Q: The target is a GNAT family N-acetyltransferase from Clostridium: MSVKIKDVTQKNWREVEKLRVGENQRAFIEPNSYSLAQSCFEPEWKSVALYCDNLLVGYAMYGMEKTKGNVWIDRFMIDKDFQGKGYGSQCIKALINHVKNIYNCNEIRLSTHLNNKFAQKFYEKVGFKINGEIDSNEQVMIIKNI

The starting design is a 76-residue minibinder: RSRYNPNMPELTPGEKQEMTDFVKALIEKIKKVPNPDARFKLLAAAYIVLHTLEEGDDATAQQVLQMLIPGYEAEQ

In silico complex, binder last:
């Protein structure tokens, strides 16, 4: 399985916008439409398209937040039609390496809704750990020594 | 790290049409912006507003338009 992380460009942004999580997941992540627009106006946030075997399967947004300088994967989604096939695991691992190399950081943060136990277990298997912080009513998880 | 509000009020059909017309006119002005990186970002945001209005995602349309034109108010 080949994972490629590409910029969002004039050629692919419409297809990135069309990616959707399942109906039962919509409460846990902003629409890609909102996130794409956010990254256009907030330069600390970078949007990327996630490809597996030359197929567009997902979207992520990452950056270094201004207040404390922490590095975050702030949005991460795999389209509903590509879920449950191992793409999520491969994409998040590739994204961690990508983000690490950009910021030369030893840790990356993300957050999940407190009720999203599936995502919490998914991120734990990748190496993220709950550390007790709450951010905007979401559970913060951190991967360290990367 | 989102200020996204999924519970924005729904737009009336008249408000949707006013917003659509406004954004279509704005797109024509954005096409004349000389810096290509700025032009791309502004066009993407404007097209996102139109697309989300067509899909009935009024919350996203309104919030993206506020990023593009802070203080926008539809006339009744």
């Amino acid at each position: 399985m080949s994972v490629k992380i590409k910029d969002v460009t004039q050629k692919n942004w419409r297809e990135v916008e069309k990616l959707r999580v399942g109906e039962n997941q919509r409460a846990f992540i902003e629409p890609n439409s909102y996130s794409l627009a956010q990254s256009c106006f907030e330069p600390e946030w970078k949007s990327v398209a996630l490809y597996c075997d030359n197929l567009l399967v997902g979207y992520a947004m990452y950056g270094m937040e201004k207040t404390k300088g922490n590095v975050w994967i702030d949005r991460f989604m795999i389209d509903k039609d590509f879920q449950g096939k191992g793409y999520g695991s491969q994409c998040i691992k590739a994204l961690i390496n990508h983000v690490k190399n950009i910021y030369n950081c030893n840790e990356i943060r993300l957050s999940t809704h407190l009720n999203n136990k599936f995502a919490q277990k998914f991120y734990e298997k990748v190496g993220f750990k709950i550390n007790g912080e709450i951010d905007s009513n979401e559970q913060v998880m951190i991967i360290k020594n990367i | 790290r989102s200020r996204y509000n999924p519970n924005m009020p729904e737009l009336t059909p008249g408000e949707k049409q006013e917003m659509t017309d406004f954004v279509k006119a704005l797109i024509e002005k954005i096409k004349k912006v000389p810096n290509p990186d700025a032009r791309f970002k502004l066009l993407a945001a404007a097209y996102i507003v139109l697309h989300t209005l067509e899909e009935g995602d009024d919350a996203t349309a309104q919030q993206v338009l506020q990023m593009l034109i802070p203080g926008y108010e539809a006339e009744q």

Where do they meet?

A: The binder's second helix lies against target W13, S33, C40 and F41, and its third covers target Y34, A37 and Q38. Binder R1, S2 and Y4, in the N-terminal loop, reach target residues including E30, D74 and D135. Every structure and effect described here is a prediction, with no measurement behind it.

Q: Each round mutates the incumbent, the best design so far. What does A44P do?

A: Binder A44, in the second helix, rests on target W13. Proline brings a large predicted loss. It only grazes target W13 and C40, and the salt bridge from binder E55 to target R20 disappears. Lacking a backbone NH, proline probably distorts the helix.

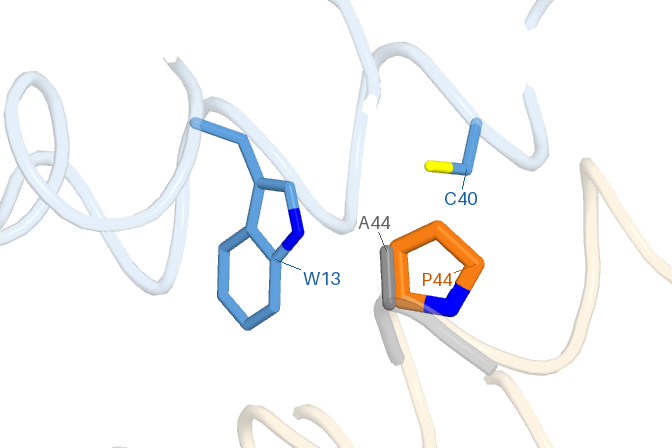
A44P is shown by target W13 and C40, with the old side chain gray, the new one orange and target residues blue. These views use one predicted model apiece and draw its polar contacts as dashes; the text counts only contacts that most of the models share.

Q: What about I48Q?

A: Binder I48, a turn further along, sits against target W13 and S33. The mutant is predicted to bind far more weakly. No reliable pose emerges, but a polar amide is plausibly a poor substitute for hydrocarbon beside a tryptophan ring.

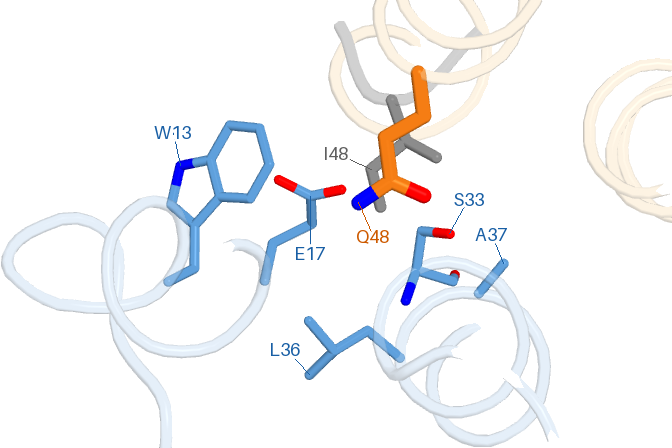
I48Q is shown with target W13, E17, S33, L36 and A37.

Q: And I48A?

A: This trims the same side chain on target W13 and S33 to a methyl group. It is strongly disfavored by the calculation. Alanine keeps S33 but loses W13, and the binder shifts, rearranging its N-terminal hydrogen bonds. The position seems to need nonpolar bulk.

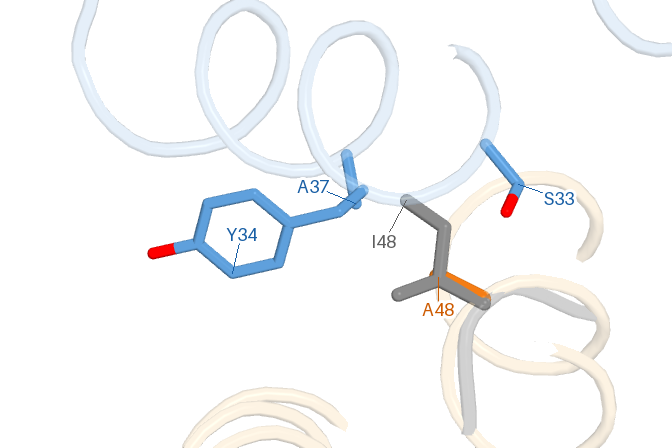
I48A is shown near target S33, Y34 and A37, with the old binder laid onto the new pose.

Q: How does L68A fare?

A: Binder L68, in the third helix, just brushes target F41. Alanine is predicted to impair binding greatly. It does contact F41, while binder R1 and Y4 lose backbone hydrogen bonds to the target. The local contact does not explain the loss; leucine may help hold the binder's helices in place.

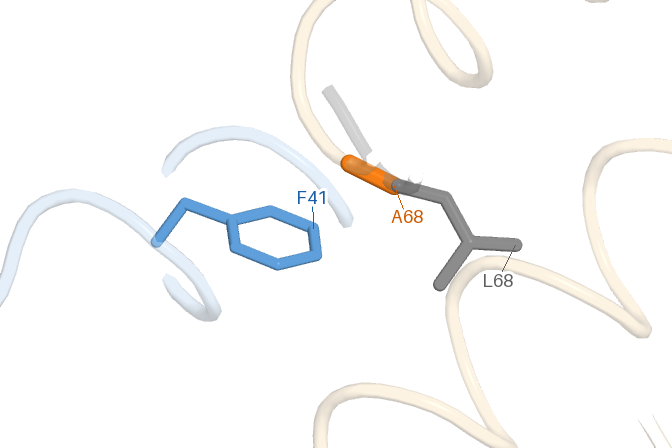
L68A is shown beside target F41.

Q: What happens with A44W?

A: The small binder alanine on target W13 becomes the largest residue. The result is a predicted loss. Tryptophan reaches target V8, L36 and C40 as well as W13, but binder K41 leaves target C40 and binder E55 loses its salt bridge to target R20. The rigid ring may crowd its neighbors.

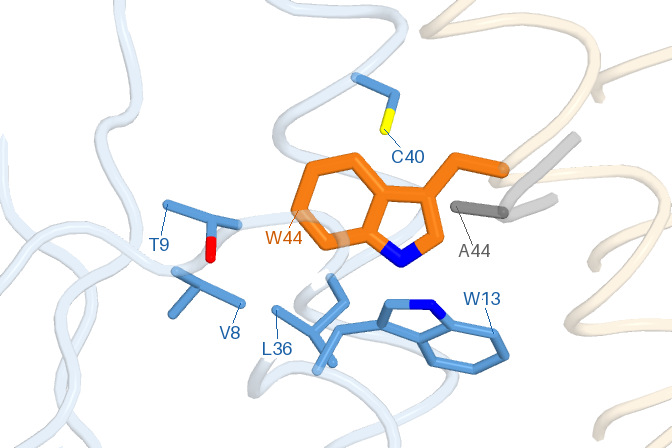
A44W is shown among target V8, T9, W13, L36 and C40.

Q: What does M67I do?

A: Binder M67, in the third helix, spans target Y34, A37, Q38 and F41. Isoleucine underperforms badly in silico. The complex cannot be placed with confidence. A shorter, branched side chain probably cannot follow this surface as flexible methionine does.

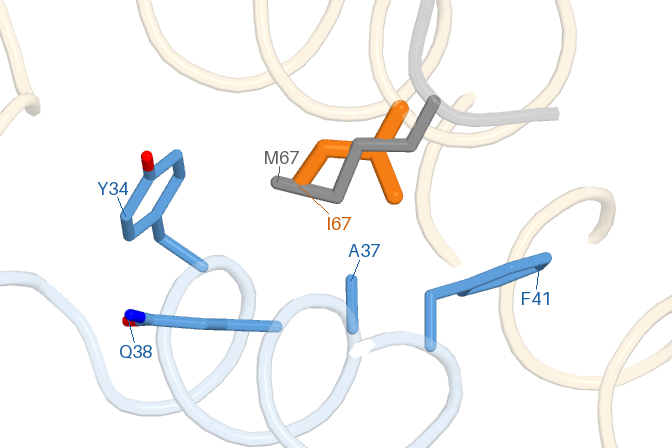
M67I is shown with target Y34, A37, Q38 and F41.

Q: And reversing a charge with K41E?

A: Binder K41, in the second helix, leans on target C40. Glutamate gives a large predicted loss. There is no dependable pose to inspect, so the cause could be the negative charge, the shorter hydrocarbon stem or both.

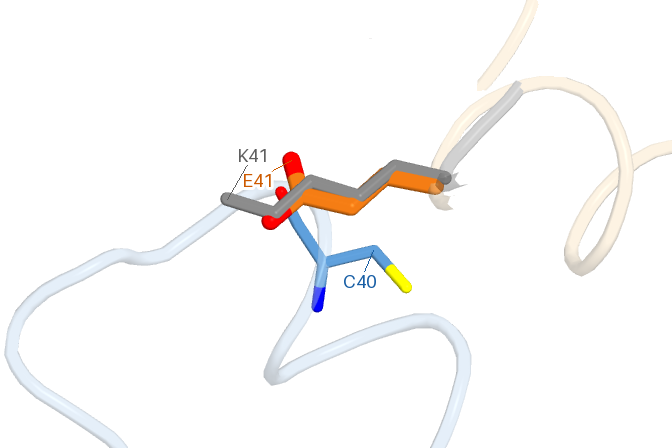
K41E is shown next to target C40.

Q: How about K41M?

A: The binder lysine on target C40 becomes an uncharged chain of similar shape. This design is predicted to bind more weakly. Methionine still touches C40, so the contacts offer no explanation, although lysine's positive charge may contribute.

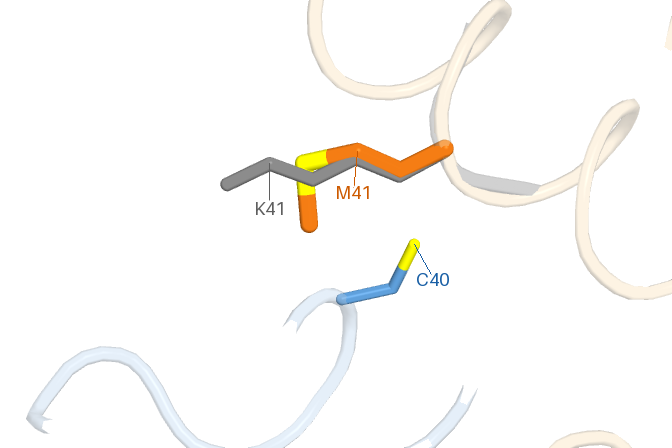
K41M is shown next to target C40.

Q: What comes of F40L?

A: Binder F40, in the second helix, covers target T9, Q10 and W13. Leucine is predicted to impair binding severely. It makes no lasting target contact, and binder R1 changes hydrogen-bond partners. Hydrophobicity alone seems insufficient without the ring's reach and flat face.

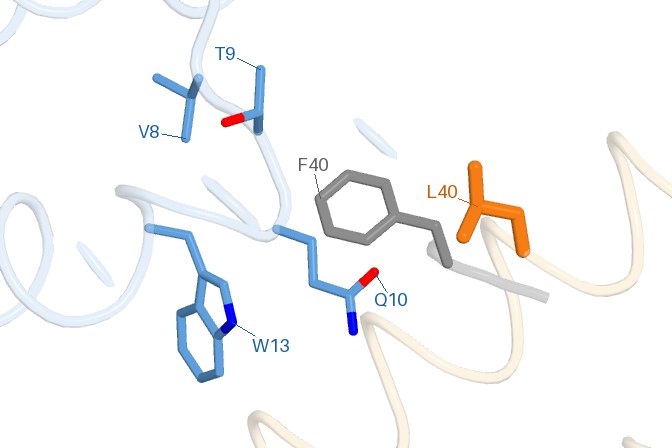
F40L is shown with target V8, T9, Q10 and W13.

Q: And K41H?

A: Histidine replaces the binder lysine that meets target C40. It is disfavored by the calculation. The C40 contact survives, but binder A44 loses target W13. Histidine is mostly neutral, so the series suggests a preference for positive charge: neutral replacements cost something, and a negative one costs more.

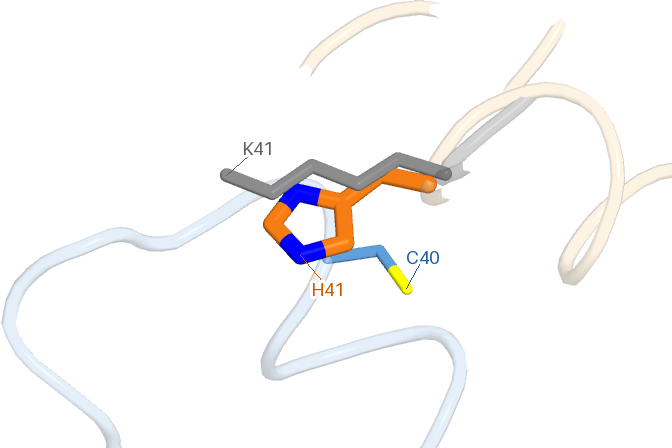
K41H is shown next to target C40.

Q: What does L68F change?

A: The binder leucine at the edge of target F41 becomes aromatic. Predicted binding is about the same. The new ring lies against F41, while binder R1 and Y4 give up some contacts, perhaps offsetting it. Given the alanine result, a large nonpolar residue seems to be what matters. The starting design remains the incumbent.

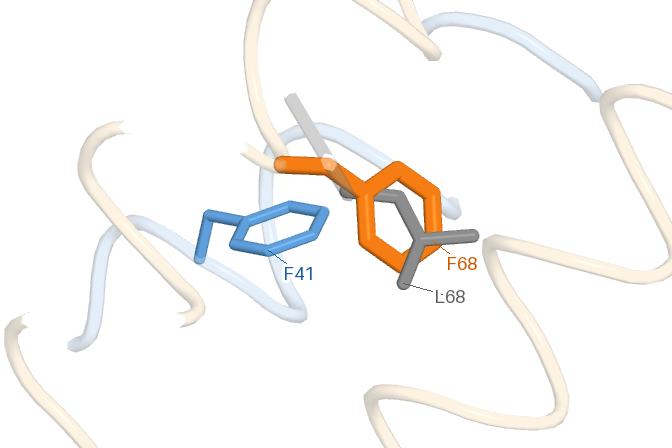
L68F is shown beside target F41.

Q: What about P70K?

A: Binder P70, in the third helix, has no persistent contact with the target. The mutant is predicted to bind more tightly and becomes the incumbent. Lysine makes no such contact either, so the effect looks indirect. Removing proline may steady the helix that carries binder M67, or the added charge may help.

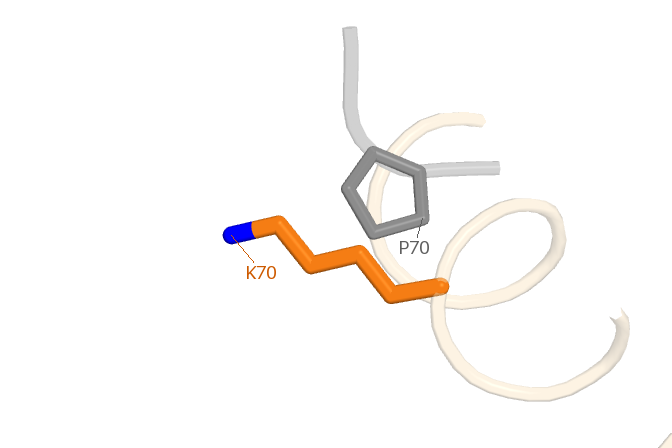
P70K is shown with the old binder laid onto the new pose and no target residue close enough to draw.

Q: With K70 in place, what does E10K do?

A: Binder E10 lies in a loop and does not steadily touch the target. Lysine gives a predicted gain and is carried forward with P70K. It also stays off the target, and binder H51 loses some packing against target E17. The contacts do not account for the gain; long-range attraction to acidic target residues is one possibility.

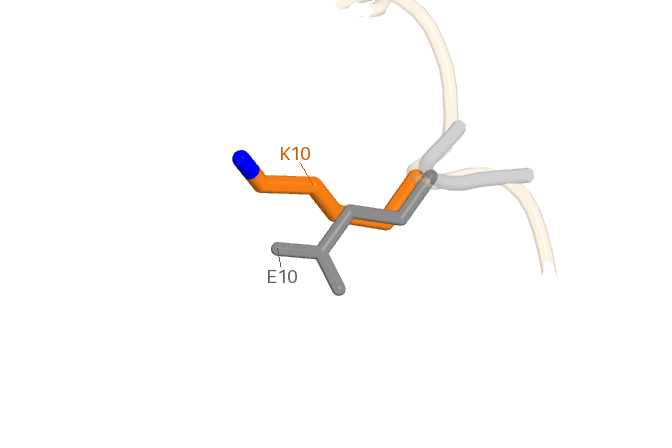
E10K is shown with no target residue near enough to draw.

Q: How does the H51D round go?

A: Binder H51, in the second helix, hydrogen-bonds to target E17. Aspartate leaves predicted binding essentially unchanged, and the incumbent stays. It forms a salt bridge with target R14, but both it and binder E55 sit near the negative E17. Attraction and repulsion may roughly cancel.

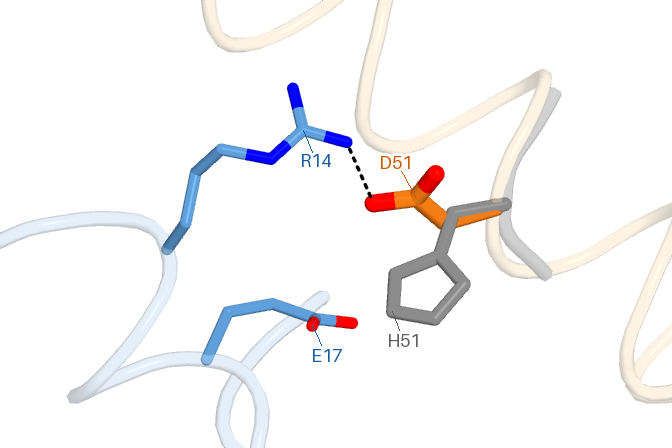
H51D is shown with target R14 and E17.

Q: And A45K?

A: Binder A45, in the second helix, faces target F41. With lysine, the design is predicted to bind much more weakly. No trustworthy arrangement of the complex results. A long, charged side chain is probably hard to accommodate against this nonpolar patch.

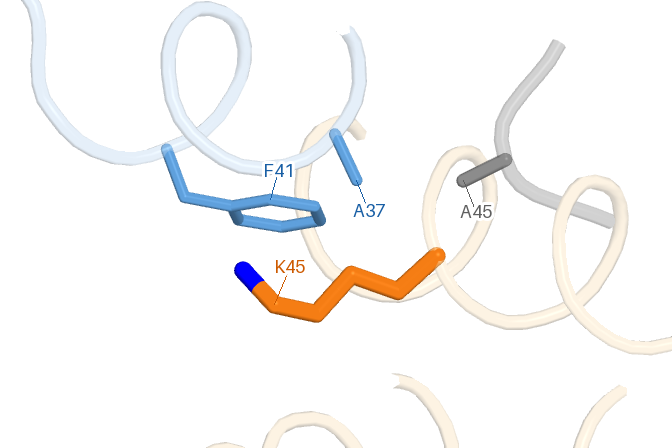
A45K is shown with target A37 and F41.

Q: What about A45N?

A: The same binder methyl on target F41 gives way to a small amide. It performs about level with the incumbent in silico and is not kept. Asparagine touches target A37 as well as F41, and binder R1 gains a backbone hydrogen bond to target Q38. There appears to be room for a modest, neutral residue, though no clear reward.

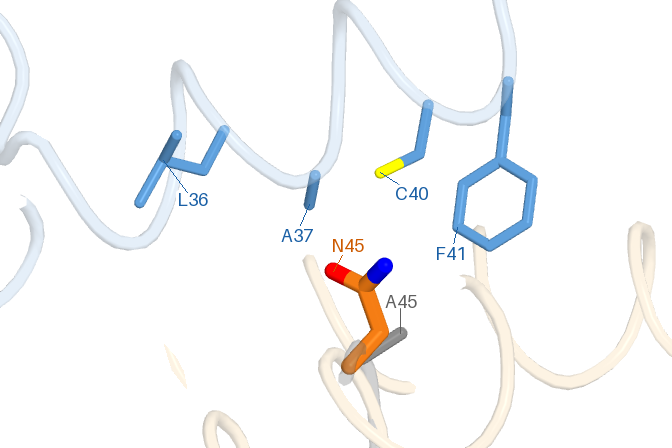
A45N is shown among target L36, A37, C40 and F41.

Q: What does A44M do?

A: Binder A44 still rests on target W13. Methionine is predicted to improve binding and joins E10K/P70K in the incumbent. It keeps the W13 contact, and binder R1 picks up a backbone hydrogen bond to target Q38. A flexible, helix-friendly chain may fill the space better than alanine, without tryptophan's bulk or proline's backbone strain, though those two were tried on the starting design.

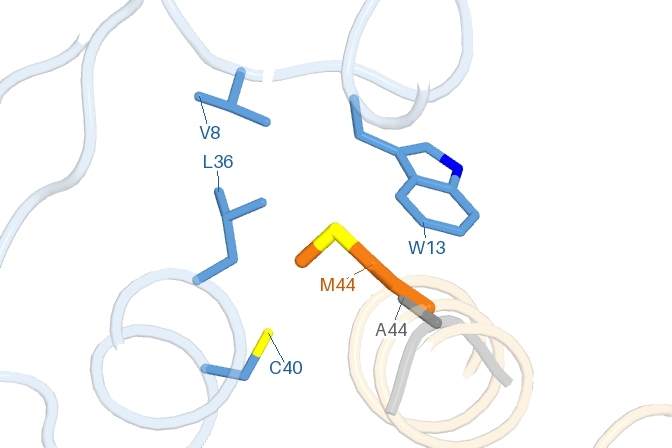
A44M is shown among target V8, W13, L36 and C40.

Q: How does Q63W fare?

A: Binder Q63, in the third helix, lies against target Y34. Tryptophan underperforms in silico. It extends to target A37 and Q38 while keeping Y34, but binder R1 rearranges its bonds and binder S2 loses packing on target E30. The ring may win its extra surface at the expense of the N-terminal loop's fit.

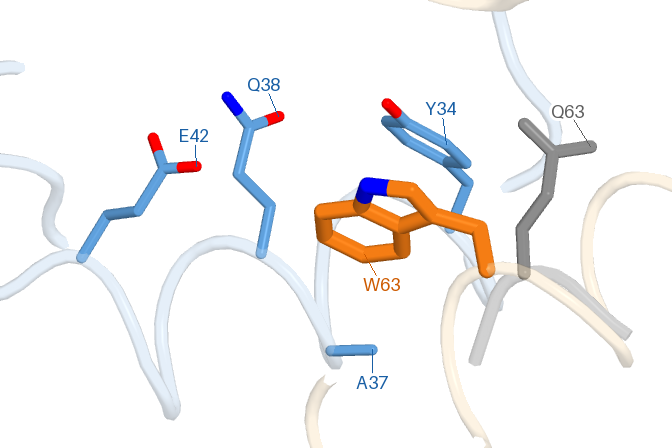
Q63W is shown with target Y34, A37, Q38 and E42.

Q: And F40K?

A: This removes the binder ring lying across target T9, Q10 and W13. The outcome is a predicted loss. Lysine merely skims Q10. As with leucine, the likely cost is the missing aromatic surface.

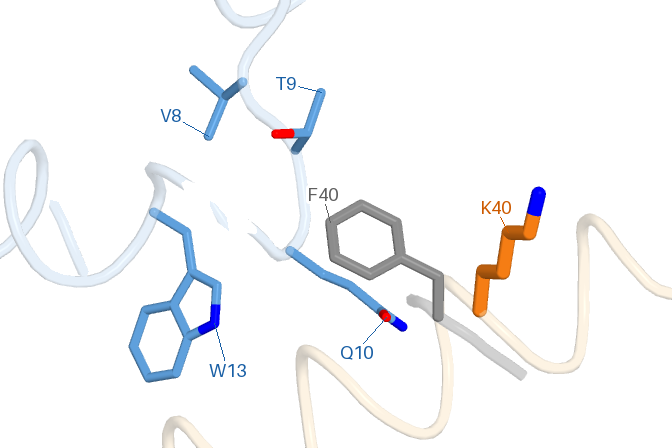
F40K is shown with target V8, T9, Q10 and W13.

Q: Which design comes out best overall?

A: The one carrying E10K/A44M/P70K, which is predicted to bind far more tightly than the start and has a confidently modelled interface. Its sequence is: RSRYNPNMPKLTPGEKQEMTDFVKALIEKIKKVPNPDARFKLLMAAYIVLHTLEEGDDATAQQVLQMLIKGYEAEQ

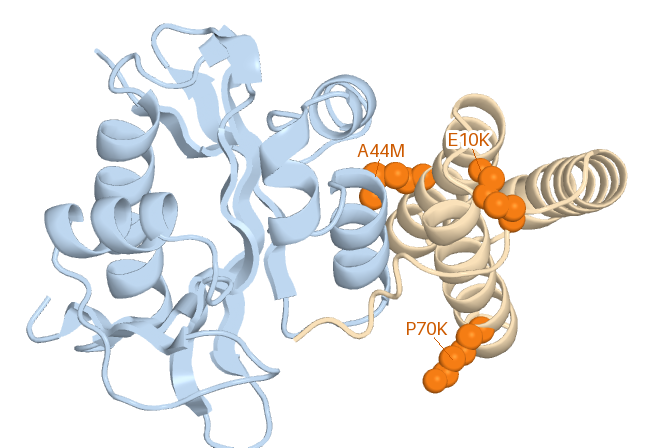
The whole final complex is shown with the target pale blue, the binder pale orange and the side chains of E10K/A44M/P70K as orange spheres.

Q: What does this target want from a binder?

A: The predictions favor well-fitted nonpolar side chains on two neighboring patches. Around target W13, that means an aromatic ring at binder position 40, flexible methionine at 44 and isoleucine's bulk at 48. Across target Y34, A37 and F41, it means methionine at binder position 67, a small neutral residue at 45 and a large hydrophobic one at 68. Lysine is preferred at binder position 41, beside target C40, while 51 accepts histidine or aspartate. Binder R1, S2, Y4, L42, Y47, T60 and V64 also touch the target, but their preferences are untested.

Away from the interface, the calculation favors lysine at binder positions 10 and 70, probably for indirect reasons. It disfavors proline at 44, lysine at 40 or 45, glutamate at 41, and shorter or polar replacements for the main hydrophobic residues. Tryptophan at 44 or 63 is also best avoided: it touches more of the target, yet the design is predicted to bind more weakly.